The surface our antibody covers on KhpA, an RNA-binding protein from Clostridia, runs from helices and a glycine-rich loop onto neighbouring strands. Methionine, isoleucine and valine provide hydrophobic footholds among many basic side chains and a few acidic ones.

Here is the target: MKELLKTVVKPLLHHPEELQIEESREGKKIKLEVKVDPDDMGRIIGKGGKRANAIRSVMKAKGTIDGVRIIVDIVE

And here is the starting Fv, numbered sequentially along each chain: VH: QVQLQESGPGLVKPSETLSLTCTVSGFSLTYSQYHWVRQAPGKGLEWLGVIETNGDASYNTPFTSRLTISVDTSKNQFSLKLSSVTAADTAVYYCARTVDESYLHWGQGTLVTVSS VL: EIVLTQSPDFQSVTPKEKVTITCRASQSVDDALHWYQQKPDQSPKLLIKHIDVLLSGIPSRFSGSGSGTDFTLTINSLEAEDAATYYCQQALNRRTTFGQGTKLEIK

In silico complex, binder last:
């Protein structure tokens, strides 16, 4: 899941080298915590949070295919 | 370590405008959402509205005619103005922050009493 | 508007017993459902994010469950310090709402 999230997120970033994704799994629950360079926060969230929600939708669709619950948490 | 601190008068007369400021300290903010939430004594949490750092705001429906939320990014401040207050507006007022439309990080709250 | 209805409004509970608080949403909130604890004269404190993810430092006796419209906060063995009011919050979008609250008291 971490690699898919990288593929979705990296094209949005001016500083892709600062991207950090922490993946943890508990049974069928996968948590992904995303950190980016502060200058990229606006790009990853998008106006009204729409880009963050689109990213979550993609990851949740993959989770449904794989039979897992995916939680994407964009953190500072 | 972003911190939120509410400030403003603790006493407001009926029919006047309640004015509060939330001061944000810590890291520079790019795209955050700032909420005002209030709690009347002995009552539950009531969401008032939200503003993004670009000035785009949305208000809870009962407050659309009386409530203005504004932002001053040069001062790292967000403000609330509630016009034509009555005793029913007596509450603890919280500012709160979210990064991605999710859970809230709360300020300490400030009690505002509306009384003659 | 998404309405969250908590049950019960109030519960008096003996220490070490299991407590269950429910939150029902008027429409699906996906997993954007969070739980807060509020003690008198304090700001709400986040306990559980995204239905069932405990925050660091929160005792493991707290757990969350549910999906879609029906959610539960469980305190598996109540401690005296758990006396507080508990709120659910939906954050499906920036227009957030809260449940009416559940007050827990210790017998």

Every structure and outcome we compare is computed rather than measured. Each design is made from the best so far, the parent sequence.

We begin with heavy-chain Glu52Ser + Asp100Glu. Glu52 hydrogen-bonds to the backbone of target Gly48, while Asp100 pairs with target Arg56 and both touches and hydrogen-bonds to Ile74. For this binder, the pair is predicted to hinder binding, and the parent sequence stays. Ser52 has no stable partner, and Glu100 keeps only the salt bridge. Either lost backbone bond could matter.

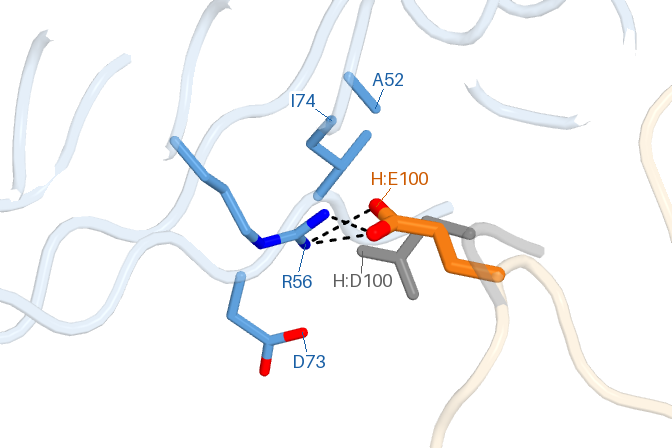
Heavy-chain Asp100Glu, old side chain gray and new orange, with target Ala52, Arg56, Asp73 and Ile74 in blue. The close-ups each come from a single predicted structure, whose polar contacts are dashed; a bond that most other predictions lack is treated as absent in the text.

Now take heavy-chain Gln33Phe, where the glutamine just grazes target Gly48 and Gly49. The variant is expected to be better able to bind, and becomes the parent sequence. Phe33 rests against target Ile45 and Gly48, probably because a flat ring suits a hydrophobic side chain beside exposed glycine backbone.

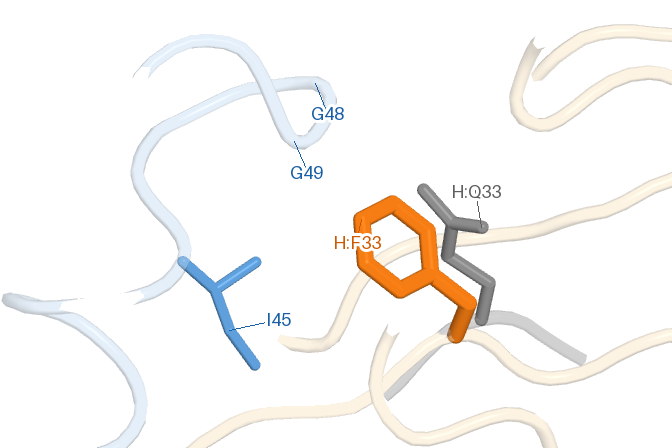
Heavy-chain Gln33Phe with target Ile45, Gly48 and Gly49.

Light-chain Asp31Met + Asp52Lys replaces two acids: Asp31 pairs with target Lys60, and Asp52 with target Lys29 and Arg69. Placed in the parent sequence, these mutations shift predicted binding sharply for the worse, and are dropped. The antibody can no longer be placed reliably, so charge repulsion is only a plausible explanation.

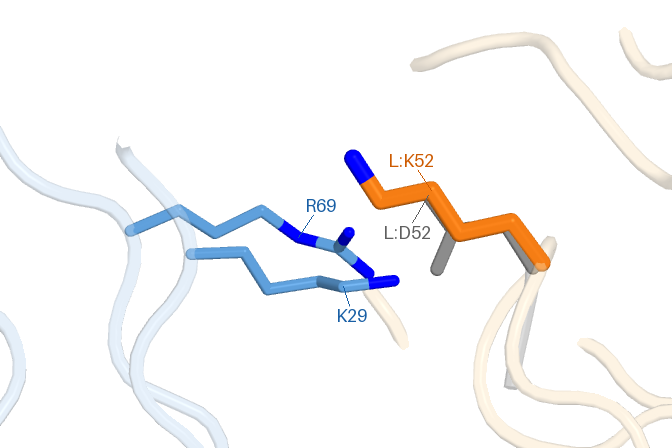
Light-chain Asp52Lys, laid onto the earlier pose, with target Lys29 and Arg69.

The binder is next altered by heavy-chain Tyr31Asn + light-chain Lys49Arg. Tyr31 covers target Met41, Gly42 and Ile45 and bonds to the Gly46 backbone; Lys49 pairs with target Asp73. The modelled grip loosens, so neither is kept. Arg49 adds a salt bridge to target Glu33, but Asn31 loses target Ile45 and Gly46. The missing ring may be the cost, though we cannot separate the mutations.

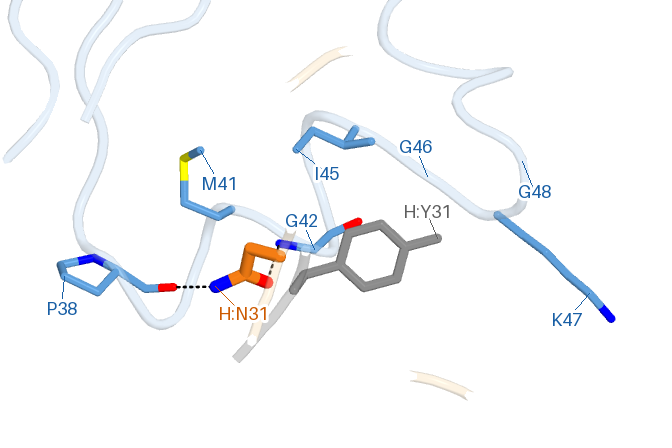
Heavy-chain Tyr31Asn with target Met41, Gly42, Ile45 and Gly46.

Heavy-chain Asp56Tyr changes a residue that only brushes target Lys47. It is predicted to be about neutral for binding and is left behind. Tyr56 lies against that lysine, and light-chain Arg94 meets target Gly48, apparently to little benefit.

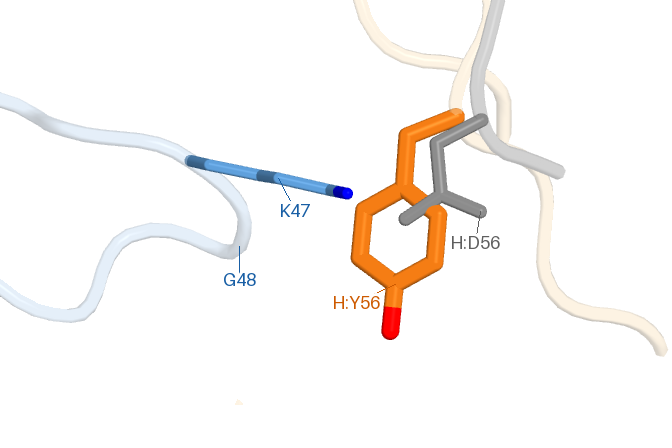
Heavy-chain Asp56Tyr with target Lys47 and Gly48.

What about light-chain Asp52Arg, at the acid bridging target Lys29 and Arg69? This variant is expected to be far less able to bind, and is dropped. No trustworthy binding arrangement emerges, but here one mutation is responsible, probably by setting a positive charge against two others.

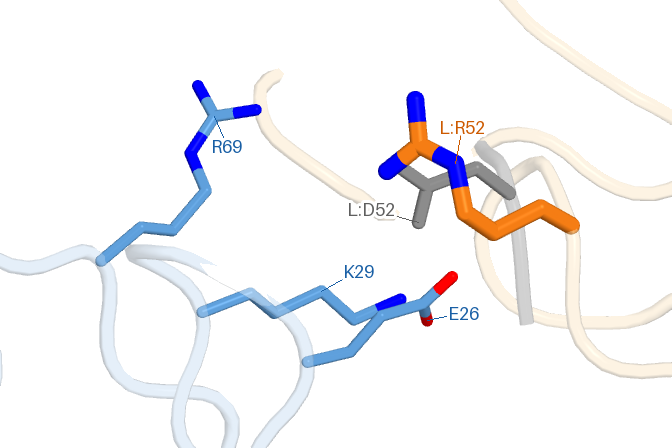
Light-chain Asp52Arg with target Glu26, Lys29 and Arg69.

Consider heavy-chain Glu101Arg + light-chain Val53Asp. Glu101 has no consistent contact, and Val53 skims target Lys29, Lys31 and Ile71. Together the mutations shift computed binding favorably, and both join the parent sequence. Arg101 touches and hydrogen-bonds to target Asn53, despite the target's nearby Arg56, while Asp53 pairs with target Lys31. Either new partnership could explain the gain.

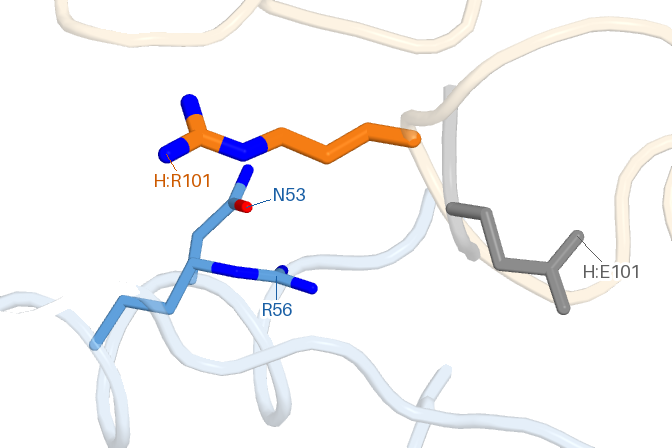
Heavy-chain Glu101Arg, the old binder laid onto the new pose, with target Asn53 and Arg56.

Now the binder takes heavy-chain Val99Leu + light-chain Asp52Glu. Val99 rests on target Glu76, and Asp52 still bridges target Lys29 and Arg69. The predicted grip weakens, and the parent sequence stands. Leu99 adds target Val75 and Glu52 keeps both bridges, but light-chain Asp31 and His50 lose their bonds to target Arg69. Extra length at either site may displace these residues.

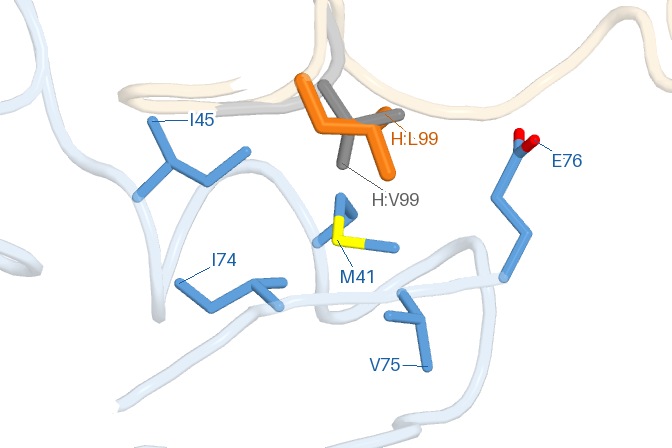
Heavy-chain Val99Leu with target Met41, Ile45, Ile74, Val75 and Glu76.

In heavy-chain Thr30Ile + Arg97Tyr, both original residues bond to target Glu76, and Thr30 also contacts target Pro38 and Met41. The pair is predicted to hinder binding greatly and is discarded. Ile30 scarcely reaches the target, and Tyr97 offers target Glu76 a hydrogen bond in place of a salt bridge. Poorer pairing with that acid is a likely cause.

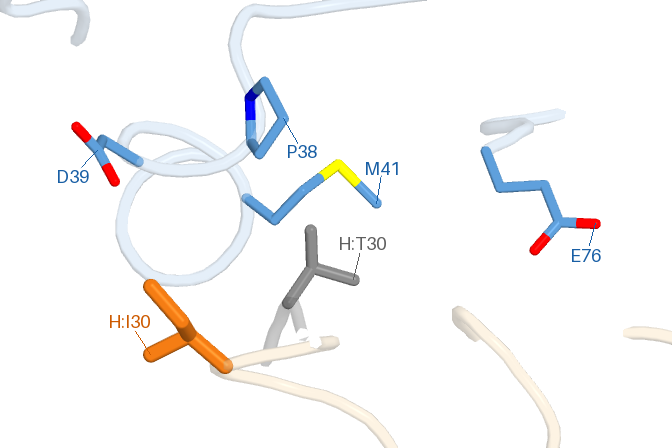
Heavy-chain Thr30Ile with target Pro38, Asp39, Met41 and Glu76.

Heavy-chain Asn54Asp alters another glancing contact with target Lys47. The variant is expected to bind about as well, and is not adopted. Asp54 does form a salt bridge with the lysine, but giving up surrounding water may cancel the reward.

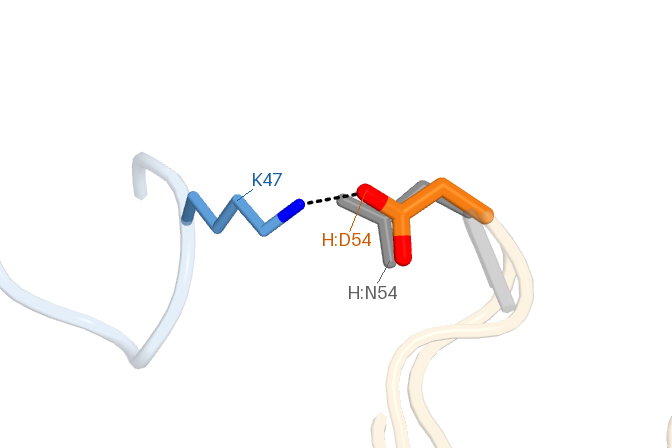
Heavy-chain Asn54Asp with target Lys47.

Next comes heavy-chain Tyr103Leu, where the tyrosine hydrogen-bonds to target Asp73. In the parent sequence it shifts predicted binding favorably, and is carried forward. Leu103 makes no lasting contact itself, but heavy-chain Val99 now touches target Val75, heavy-chain Asp100 target Ile45, and light-chain Lys49 nestles against target Asp73. Perhaps the smaller side chain lets its neighbours settle closer.

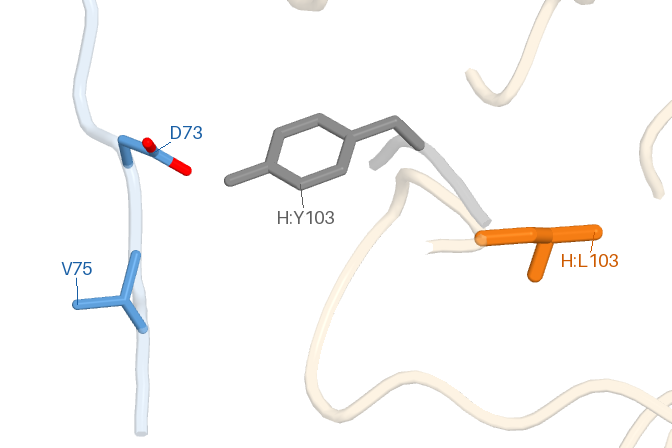
Heavy-chain Tyr103Leu with target Asp73 and Val75.

The binder is then altered by heavy-chain Arg101Tyr + light-chain Asp31Trp. Arg101 contacts target Asn53 and Arg56; Asp31 pairs with target Arg69 and touches Ile71. The modelled grip loosens greatly, and neither mutation stays. Tyr101 hydrogen-bonds to both former partners, and Trp31 leans on its own two without the salt bridge. That loss may contribute, as may reduced packing by heavy-chain Val99 and Asp100.

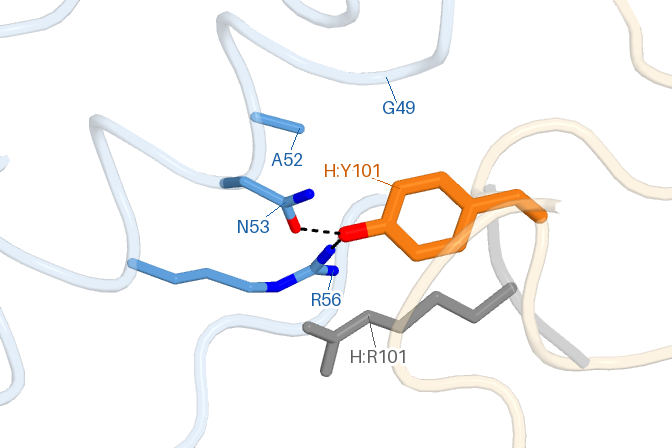
Heavy-chain Arg101Tyr with target Gly49, Ala52, Asn53 and Arg56.

Heavy-chain Thr30Ser changes a residue lying against target Met41. It is computed to be roughly neutral for binding, so threonine stays. Serine keeps the contact, suggesting that the methyl group is dispensable.

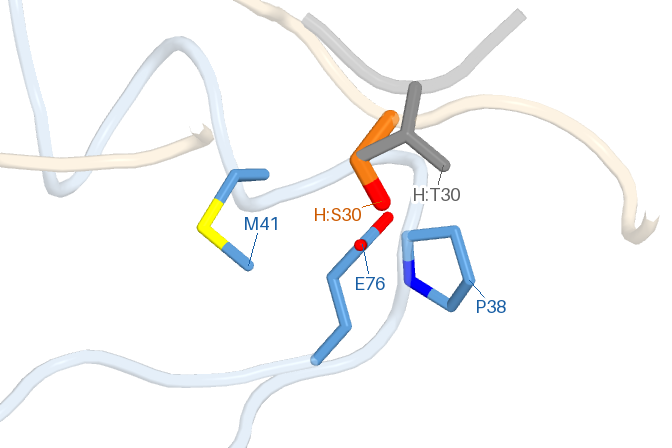
Heavy-chain Thr30Ser with target Pro38, Met41 and Glu76.

Heavy-chain Phe27Ser replaces a ring that just reaches target Glu76. We get a design predicted to be about as able to bind, and the parent sequence holds. Ser27 has no regular contact, so the ring probably added little at the interface.

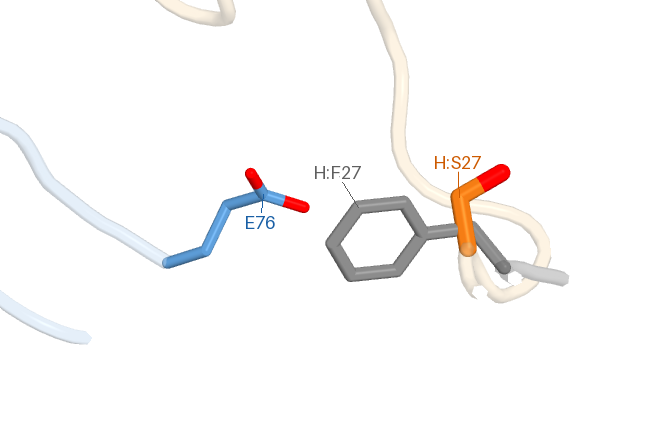
Heavy-chain Phe27Ser with target Glu76.

Light-chain Asp53Asn changes an acid that pairs with target Lys31 but sits near target Asp73. It leaves predicted binding about where it was, and is not kept. Asn53 hydrogen-bonds to target Lys29 instead, and light-chain Asp31 loses its bridge to target Arg69. The new bond and reduced repulsion may offset the lost bridges.

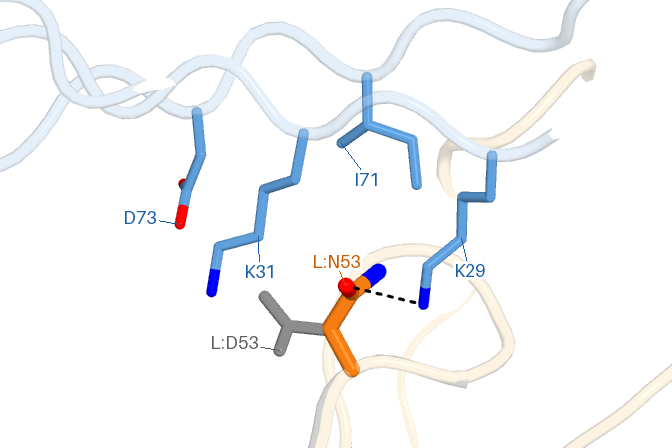
Light-chain Asp53Asn with target Lys29, Lys31, Ile71 and Asp73.

The best design, then, carries heavy-chain Gln33Phe + Glu101Arg + Tyr103Leu and light-chain Val53Asp. Its interface is confidently modelled, and it is predicted to bind far better than the start.

Here is its sequence: VH: QVQLQESGPGLVKPSETLSLTCTVSGFSLTYSFYHWVRQAPGKGLEWLGVIETNGDASYNTPFTSRLTISVDTSKNQFSLKLSSVTAADTAVYYCARTVDRSLLHWGQGTLVTVSS VL: EIVLTQSPDFQSVTPKEKVTITCRASQSVDDALHWYQQKPDQSPKLLIKHIDDLLSGIPSRFSGSGSGTDFTLTINSLEAEDAATYYCQQALNRRTTFGQGTKLEIK

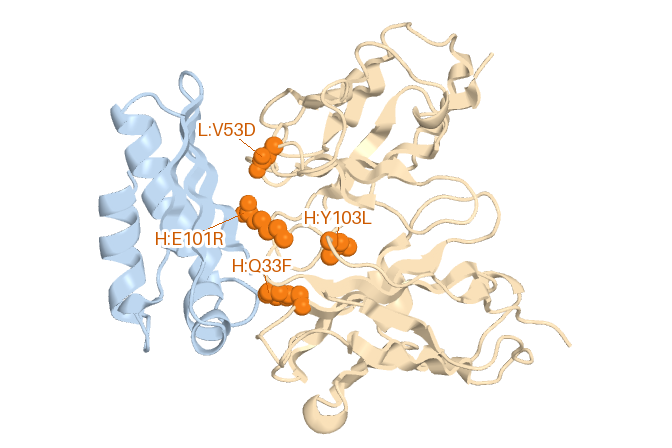
The whole final complex, target pale blue and binder pale orange, with side chains that differ from the start as orange spheres.

So what does this target want? Most clearly, the predictions favor an aromatic ring at heavy-chain 33 over target Ile45 and Gly48, leucine rather than tyrosine at heavy-chain 103, and aspartate at light-chain 52 facing target Lys29 and Arg69.

On the less certain evidence of paired mutations, they favor heavy-chain Tyr31 on target Met41, heavy-chain Glu52 at the glycine-rich loop, and heavy-chain Arg97, Asp100 and Arg101 facing target Glu76, Arg56 and Asn53 respectively. Small polar side chains serve at heavy-chain 30 and light-chain 53, while extra contact with target Lys47 brings little.

Above all, the predictions argue against a positive charge at light-chain 52. More tentatively, they discourage bulky hydrophobic residues at light-chain 31 and longer side chains at heavy-chain 99 and 100.